Student: The target is a FAS1-like dehydratase domain-containing protein from Chloroflexota.

Target sequence: MAAEELKEFIGRTVETSVFEVEKEPIRRFADAVGDMNPLYWDEEYARKSRHGSIIAPPGFISSLWFTGRSVKWGPRERTTESLGPPELMAALARAGYRRIIDTGIDYEFFQPVKAGDAISSTTVVRDIMERGKDTKVAFLITETTHTNQDGRVVAKARSTTIHQ

Starting minibinder: RRRIREDLEVEVDPRKGISVIPLPKGRRIIVMFNRETGRPMPLPLDPDGDISVRVRLKYKRSKGKKIKLSVTFESVEEDD

Predicted structure:
Amino acid sequence: MAAEELKEFIGRTVETSVFEVEKEPIRRFADAVGDMNPLYWDEEYARKSRHGSIIAPPGFISSLWFTGRSVKWGPRERTTESLGPPELMAALARAGYRRIIDTGIDYEFFQPVKAGDAISSTTVVRDIMERGKDTKVAFLITETTHTNQDGRVVAKARSTTIHQ
Amino acid sequence: RRRIREDLEVEVDPRKGISVIPLPKGRRIIVMFNRETGRPMPLPLDPDGDISVRVRLKYKRSKGKKIKLSVTFESVEEDD
Repeated sequence: MAAEELKEFIGRTVETSVFEVEKEPIRRFADAVGDMNPLYWDEEYARKSRHGSIIAPPGFISSLWFTGRSVKWGPRERTTESLGPPELMAALARAGYRRIIDTGIDYEFFQPVKAGDAISSTTVVRDIMERGKDTKVAFLITETTHTNQDGRVVAKARSTTIHQ
Repeated sequence: RRRIREDLEVEVDPRKGISVIPLPKGRRIIVMFNRETGRPMPLPLDPDGDISVRVRLKYKRSKGKKIKLSVTFESVEEDD
């Protein structure tokens, strides 16, 4: 019964969000990682570049995902720092899985995120694999696709967690 | 065009917040750890803002609070 409930999630979109990209968060991120590239800092330099505007470092988009924030259009706090949405986490808990171990992330970066972009992020469950007989574990694989306002994919992330 | 792939393994301390991982030919990957979850985030450096890259991180606990980080970096480079 619990295993059949989990399998219903495979292939489903389990989270969506929109994040509006602004220059100051870009600069704060670049400062935190010590990257002084003028493409992130200097508007005139960036305007004259082939990008035409301030861009974000490739990893900036991953920070939005890992903070667990939903950047929807109004004030909304999400405190779920797990790698899955509440319904999926509740189903895992009902199946007897109470511990989450983050084991891997695979990021692909296809093109820059620019200041002024609206990034839509959509997370799909790719697989849930149960292992073991006496001590059961579940491997959860999710994929998040980040798409800009022009419909172009800017990045993808595939996350792997172990539930036990 | 050609593809570049680097594979390496390092031990990092998530409590430092940031770890710099050197790659061949002067490249670097910065790994930043989420303060709330401890999750590593790969931050490839891209000085021209024009590379297509993939970074795969696999990690497990090492001794103490450190983790062992297996890194796969792939990119596409112009020949010129």

Tutor: The structures and binding outcomes here are all computer predictions, not measurements.

Student: What does P to G at position 47 do?

Tutor: The calculation is indifferent, so the start remains the running best. The binder's loop loses its backbone hydrogen bond to target N37, apparently at little cost.

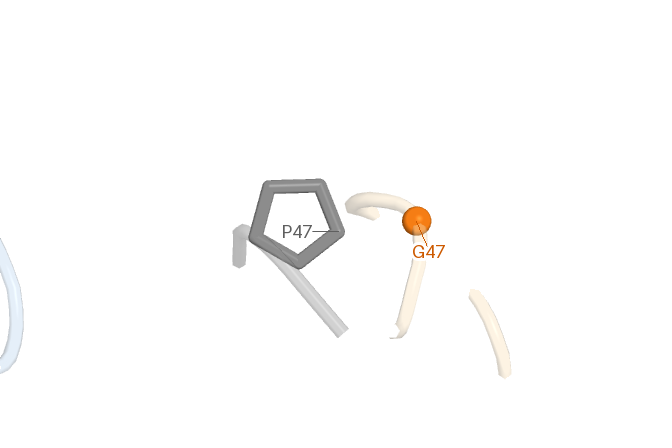
P to G at position 47, with the old binder laid onto the new pose, the old side chain gray, the new orange, and no target residue (blue in close-ups) near enough to draw. Only one of the repeated predictions is pictured each time, with dashes for its possible hydrogen bonds; a bond that most other predictions lack is treated as absent in the text.

Student: What about I to K at position 30, N to F at position 34 and L to R at position 45?

Tutor: That step is disfavored and dropped. Binder I30 rested against target V33, N34 hydrogen-bonded to the backbone of target F66, and L45 grazed target D35. The variant has no reliable pose, and no single swap can be blamed.

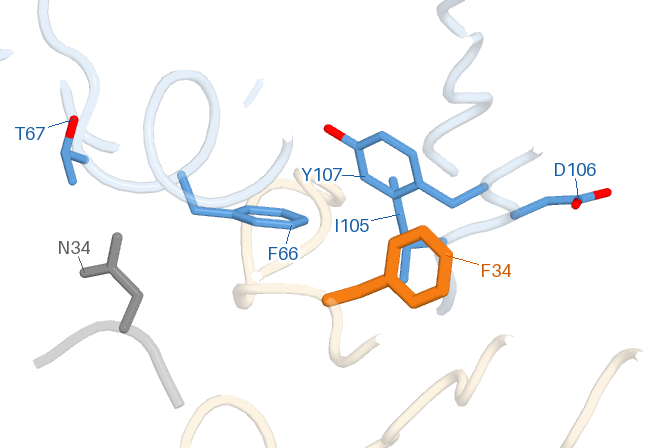
N to F at position 34, laid onto the earlier pose, with target F66, T67 and I105 to Y107.

Student: And V to G at position 55?

Tutor: The calculation strongly disfavors it, leaving the running best unchanged. Binder V55 paired its backbone with target Y107; with glycine, no trustworthy pose emerges. Glycine can make the same hydrogen bonds, but its flexibility probably undermines the strand that presents them.

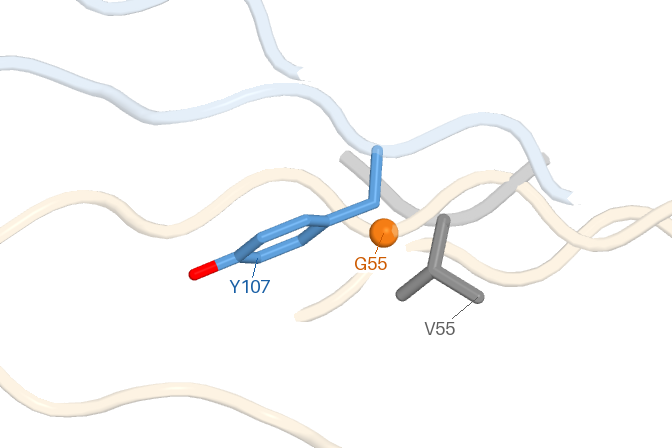
V to G at position 55, with target Y107.

Student: Suppose the only swap is L to R at position 45.

Tutor: It is neither favored nor disfavored, and leucine stays. Where leucine only brushed target D35, arginine forms a salt bridge and also hydrogen-bonds to the backbone of target V33. The cost of taking charges out of water may cancel the gain.

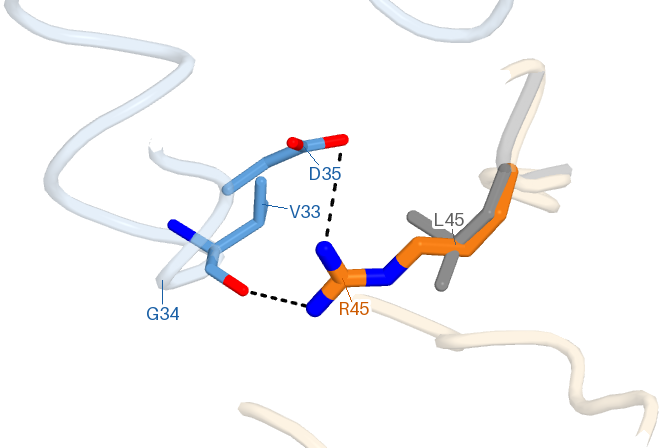
L to R at position 45, with target V33, G34 and D35.

Student: How about M to K at position 41, G to P at position 49 and S to P at position 52?

Tutor: The calculation favors this step, and all three swaps enter the running best. Binder K41 lies against target S62 and F66, as methionine did, while P52, like serine, just skims target F109 and F110. Position 49 trades a backbone hydrogen bond to target R50 for packing against target L39, I55 and P58. The prolines may stiffen the loop beside this nonpolar patch, but the credit belongs to the set.

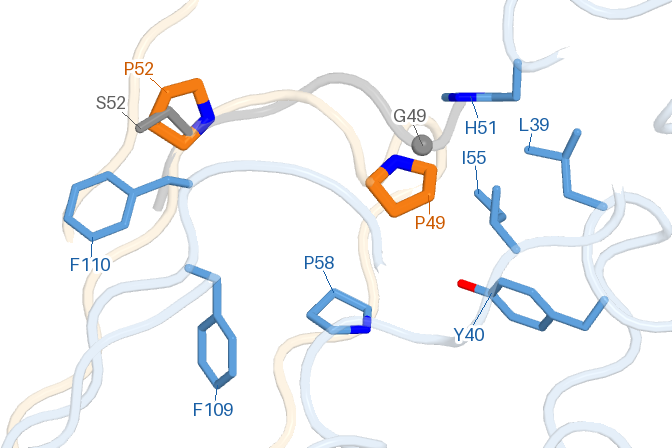
G to P at position 49 and S to P at position 52, with target L39, Y40, H51, I55, P58, F109 and F110.

Student: What happens with L to D at position 45?

Tutor: It is disfavored, so we keep leucine. The pose shifts: the new aspartate makes a backbone hydrogen bond to target N37, and binder P49 loses touch with target P58. Leucine sat near target D35, so repulsion between acids is a plausible cause.

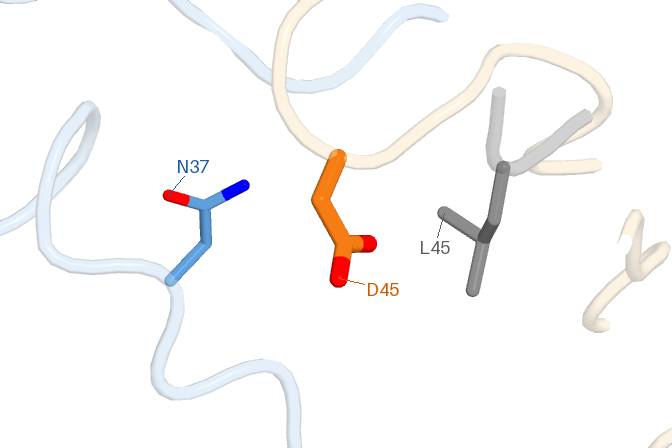
L to D at position 45, with the old binder laid onto the new pose and target N37 drawn.

Student: And L to K at position 45, V to T at position 53 and R to K at position 54?

Tutor: Together they are heavily disfavored and set aside. Binder K45 finds no stable partner, while T53 retains the backbone pairing with target F109. K54 still touches target E108 but lacks arginine's salt bridge to target D106. Binder L57 also stops packing against target I105. This step cannot separate the causes.

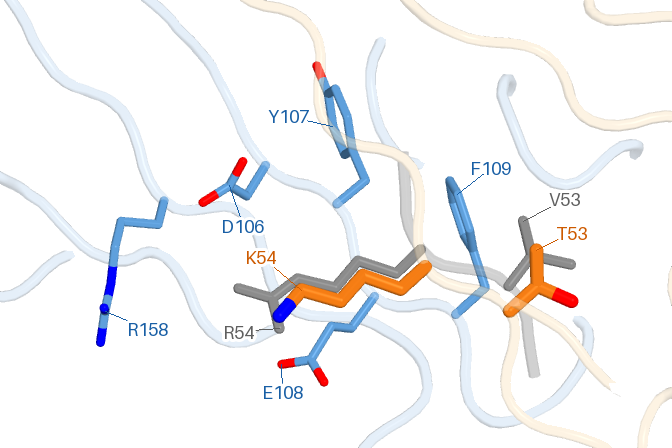
R to K at position 54 and V to T at position 53, with target D106 to F109 and R158.

Student: What about L to H at position 57?

Tutor: The calculation disfavors it by a wide margin, and it is discarded. Binder L57 both paired backbones with target I105 and packed against it; the histidine variant has no dependable pose. A polar ring probably suits that greasy neighbor poorly.

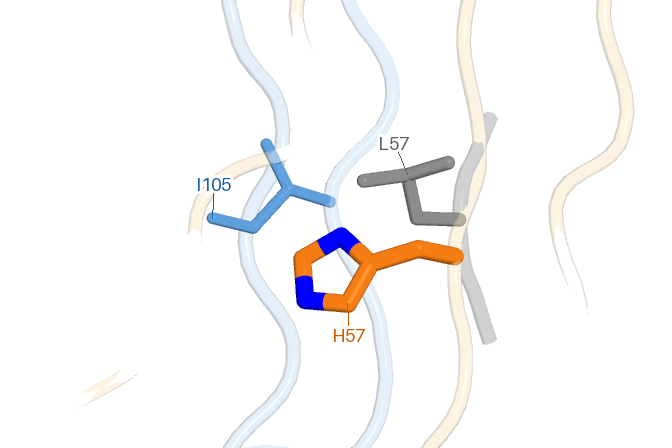
L to H at position 57, with target I105.

Student: What does R to K at position 54 do alone?

Tutor: It is strongly favored and joins the running best. Arginine bridged to target D106 but lay near the positive target R158. Lysine bridges to target E108 instead, likely easing that repulsion, and binder K41 gains a salt bridge to target E81. So the earlier loss involving this swap presumably came from its companions or from the combination.

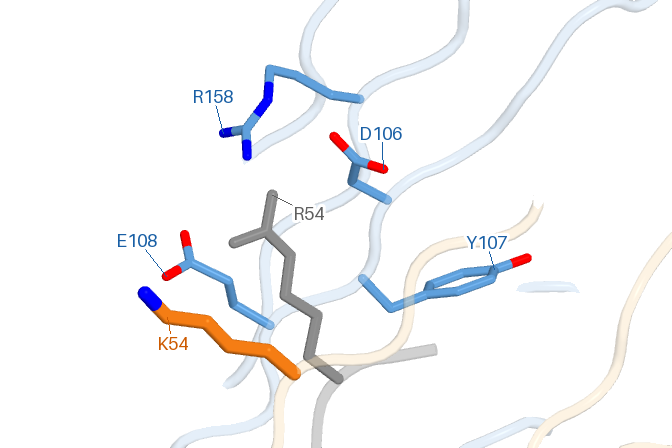
R to K at position 54, with target D106, Y107, E108 and R158.

Student: How about P to L at position 49, D to S at position 50 and R to Q at position 56?

Tutor: This step is sharply disfavored, and none of it is kept. Binder P49 nestled against target I55, P58 and P112, whereas leucine holds no lasting contact. S50 has a hydrogen bond to target R50 in place of a salt bridge, and Q56 touches target D106 without the former charge pairing. Any of these losses could matter.

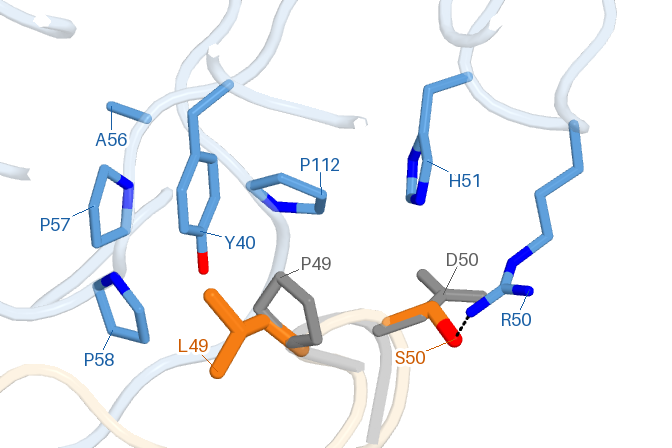
P to L at position 49 and D to S at position 50, with target Y40, R50, H51, A56 to P58 and P112.

Student: And D to N at position 46?

Tutor: The calculation strongly disfavors it, so aspartate stays. Binder D46 made a backbone hydrogen bond to target Y40 and leaned on target P58; asparagine hardly reaches Y40. The binder's neighboring P47 and D48 also lose their links to target N37 and R50. Aspartate may hold the loop in shape, though the contacts don't show how.

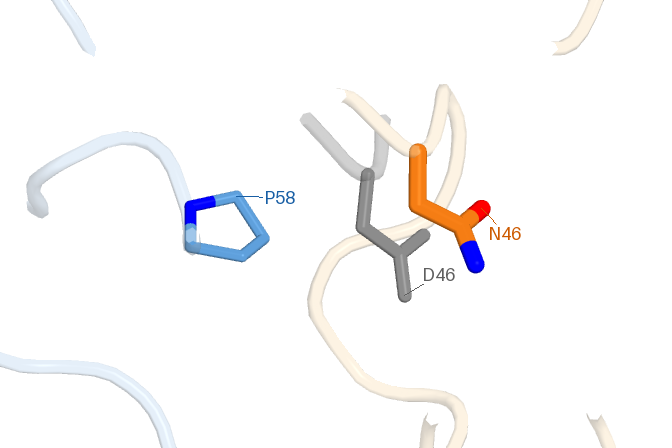
D to N at position 46, with target P58.

Student: What about V to F at position 53?

Tutor: This swap is favored and carried into the running best. The backbone pairing with target F109 persists, and the ring adds packing against target P58 and F109. It seems to fill nonpolar space that valine left open.

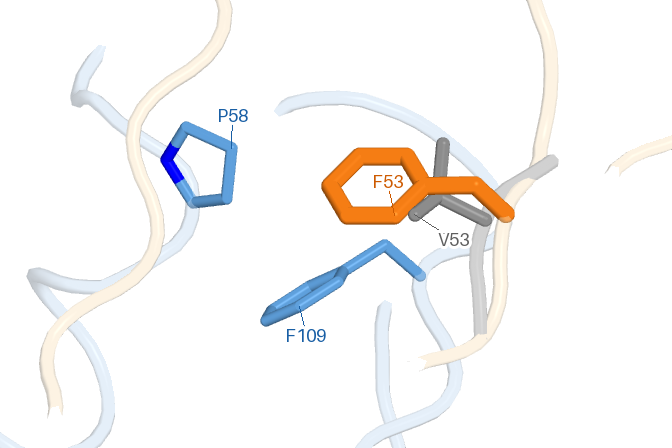
V to F at position 53, with target P58 and F109.

Student: And R to L at position 28?

Tutor: The calculation disfavors it, and arginine remains. Binder R28 formed a salt bridge with target D35, while leucine makes no persistent contact. Binder K54 also loses its bridge to target E108. A positive charge appears useful at position 28.

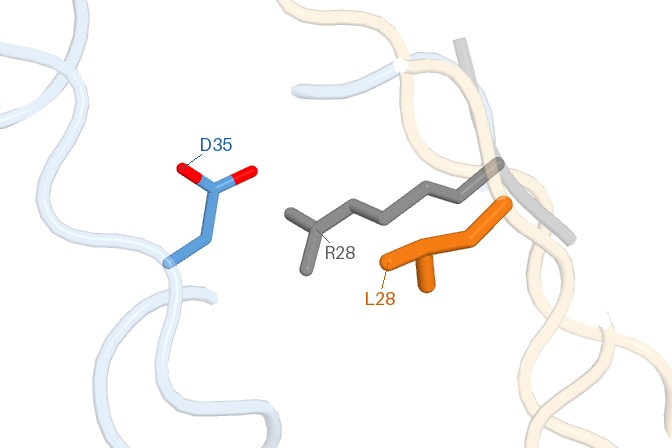
R to L at position 28, with target D35.

Student: What does P to Y at position 44 do?

Tutor: It is heavily disfavored and goes no further. Binder P44 made a backbone hydrogen bond with target G59 and tucked against target Y107 and F109. Tyrosine only grazes target P58 and G59, suggesting that the site needs proline's compact shape.

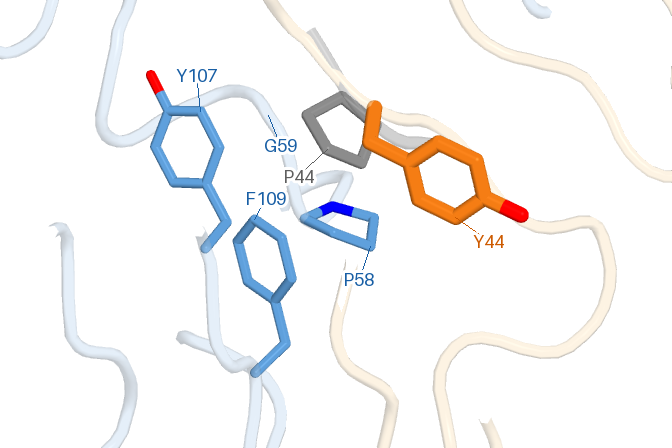
P to Y at position 44, with target P58, G59, Y107 and F109.

Student: How about D to N at position 48?

Tutor: The calculation has no real preference, so the running best stands. The salt bridge to target R50 disappears and nothing replaces it, so that pairing probably contributes little.

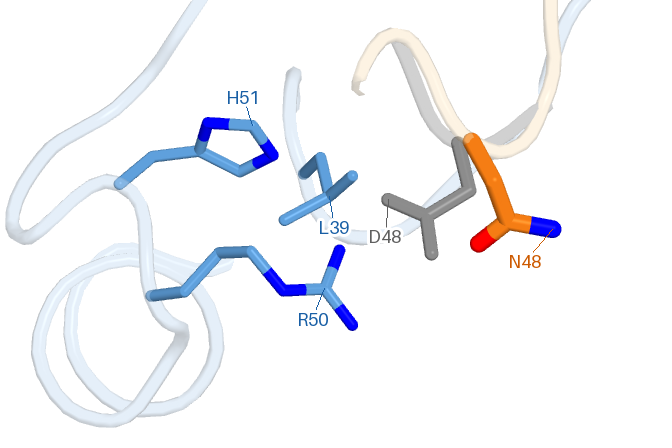
D to N at position 48, with target L39, R50 and H51.

Student: And P to D at position 44, D to Q at position 50 and Y to H at position 59?

Tutor: The set is strongly disfavored and dropped. The pose shifts, and binder D44 leaves proline's aromatic site for a spot beside the like-charged target D35. Q50 loses contact with target R50. H59 only brushes target D102 and T103, where tyrosine packed along D102 to G104 and paired backbones with T103. Losing proline fits the earlier result at position 44, but no swap is isolated.

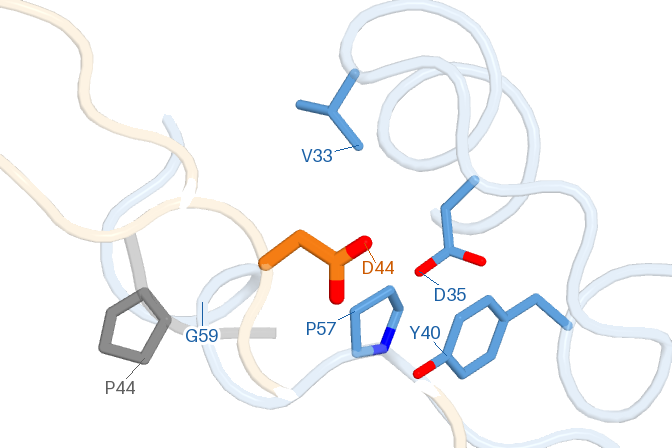
P to D at position 44, with the old binder laid onto the new pose and target V33, D35, Y40, P57 and G59 drawn.

Student: Which design comes out best overall?

Tutor: The one carrying K41, P49, P52, F53 and K54. The calculation favors it greatly over the start, and its predicted interface is confident.

Final sequence: RRRIREDLEVEVDPRKGISVIPLPKGRRIIVMFNRETGRPKPLPLDPDPDIPFKVRLKYKRSKGKKIKLSVTFESVEEDD

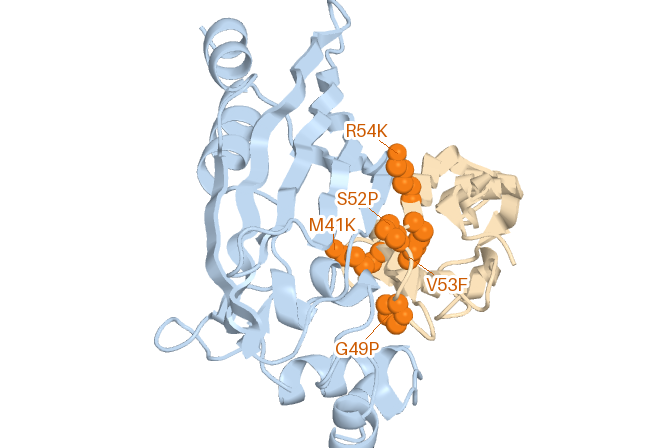
The whole final complex, with the target pale blue, the binder pale orange and the changed side chains as orange spheres.

Student: What does this target want from a binder?

Tutor: The predictions favor a strand whose positions 53, 55, 57 and 59 pair backbones with target F109, Y107, I105 and T103. They prefer an aromatic ring at binder position 53, valine over glycine at 55 and leucine over histidine at 57. On the binder's preceding strand, compact P44 fits against target Y107 and F109, while L43 and L45 cover target F29.

In the loop between these strands, they favor D46 and, as tested alongside K41, prolines at 49 and 52; positions 47 and 48 look more forgiving. Positive charge suits binder position 28, facing target D35, and position 54, where lysine pairs with target E108. The predictions argue against arginine at 54 near target R158, aspartate at 45, a bulky ring at 44 and asparagine at 46.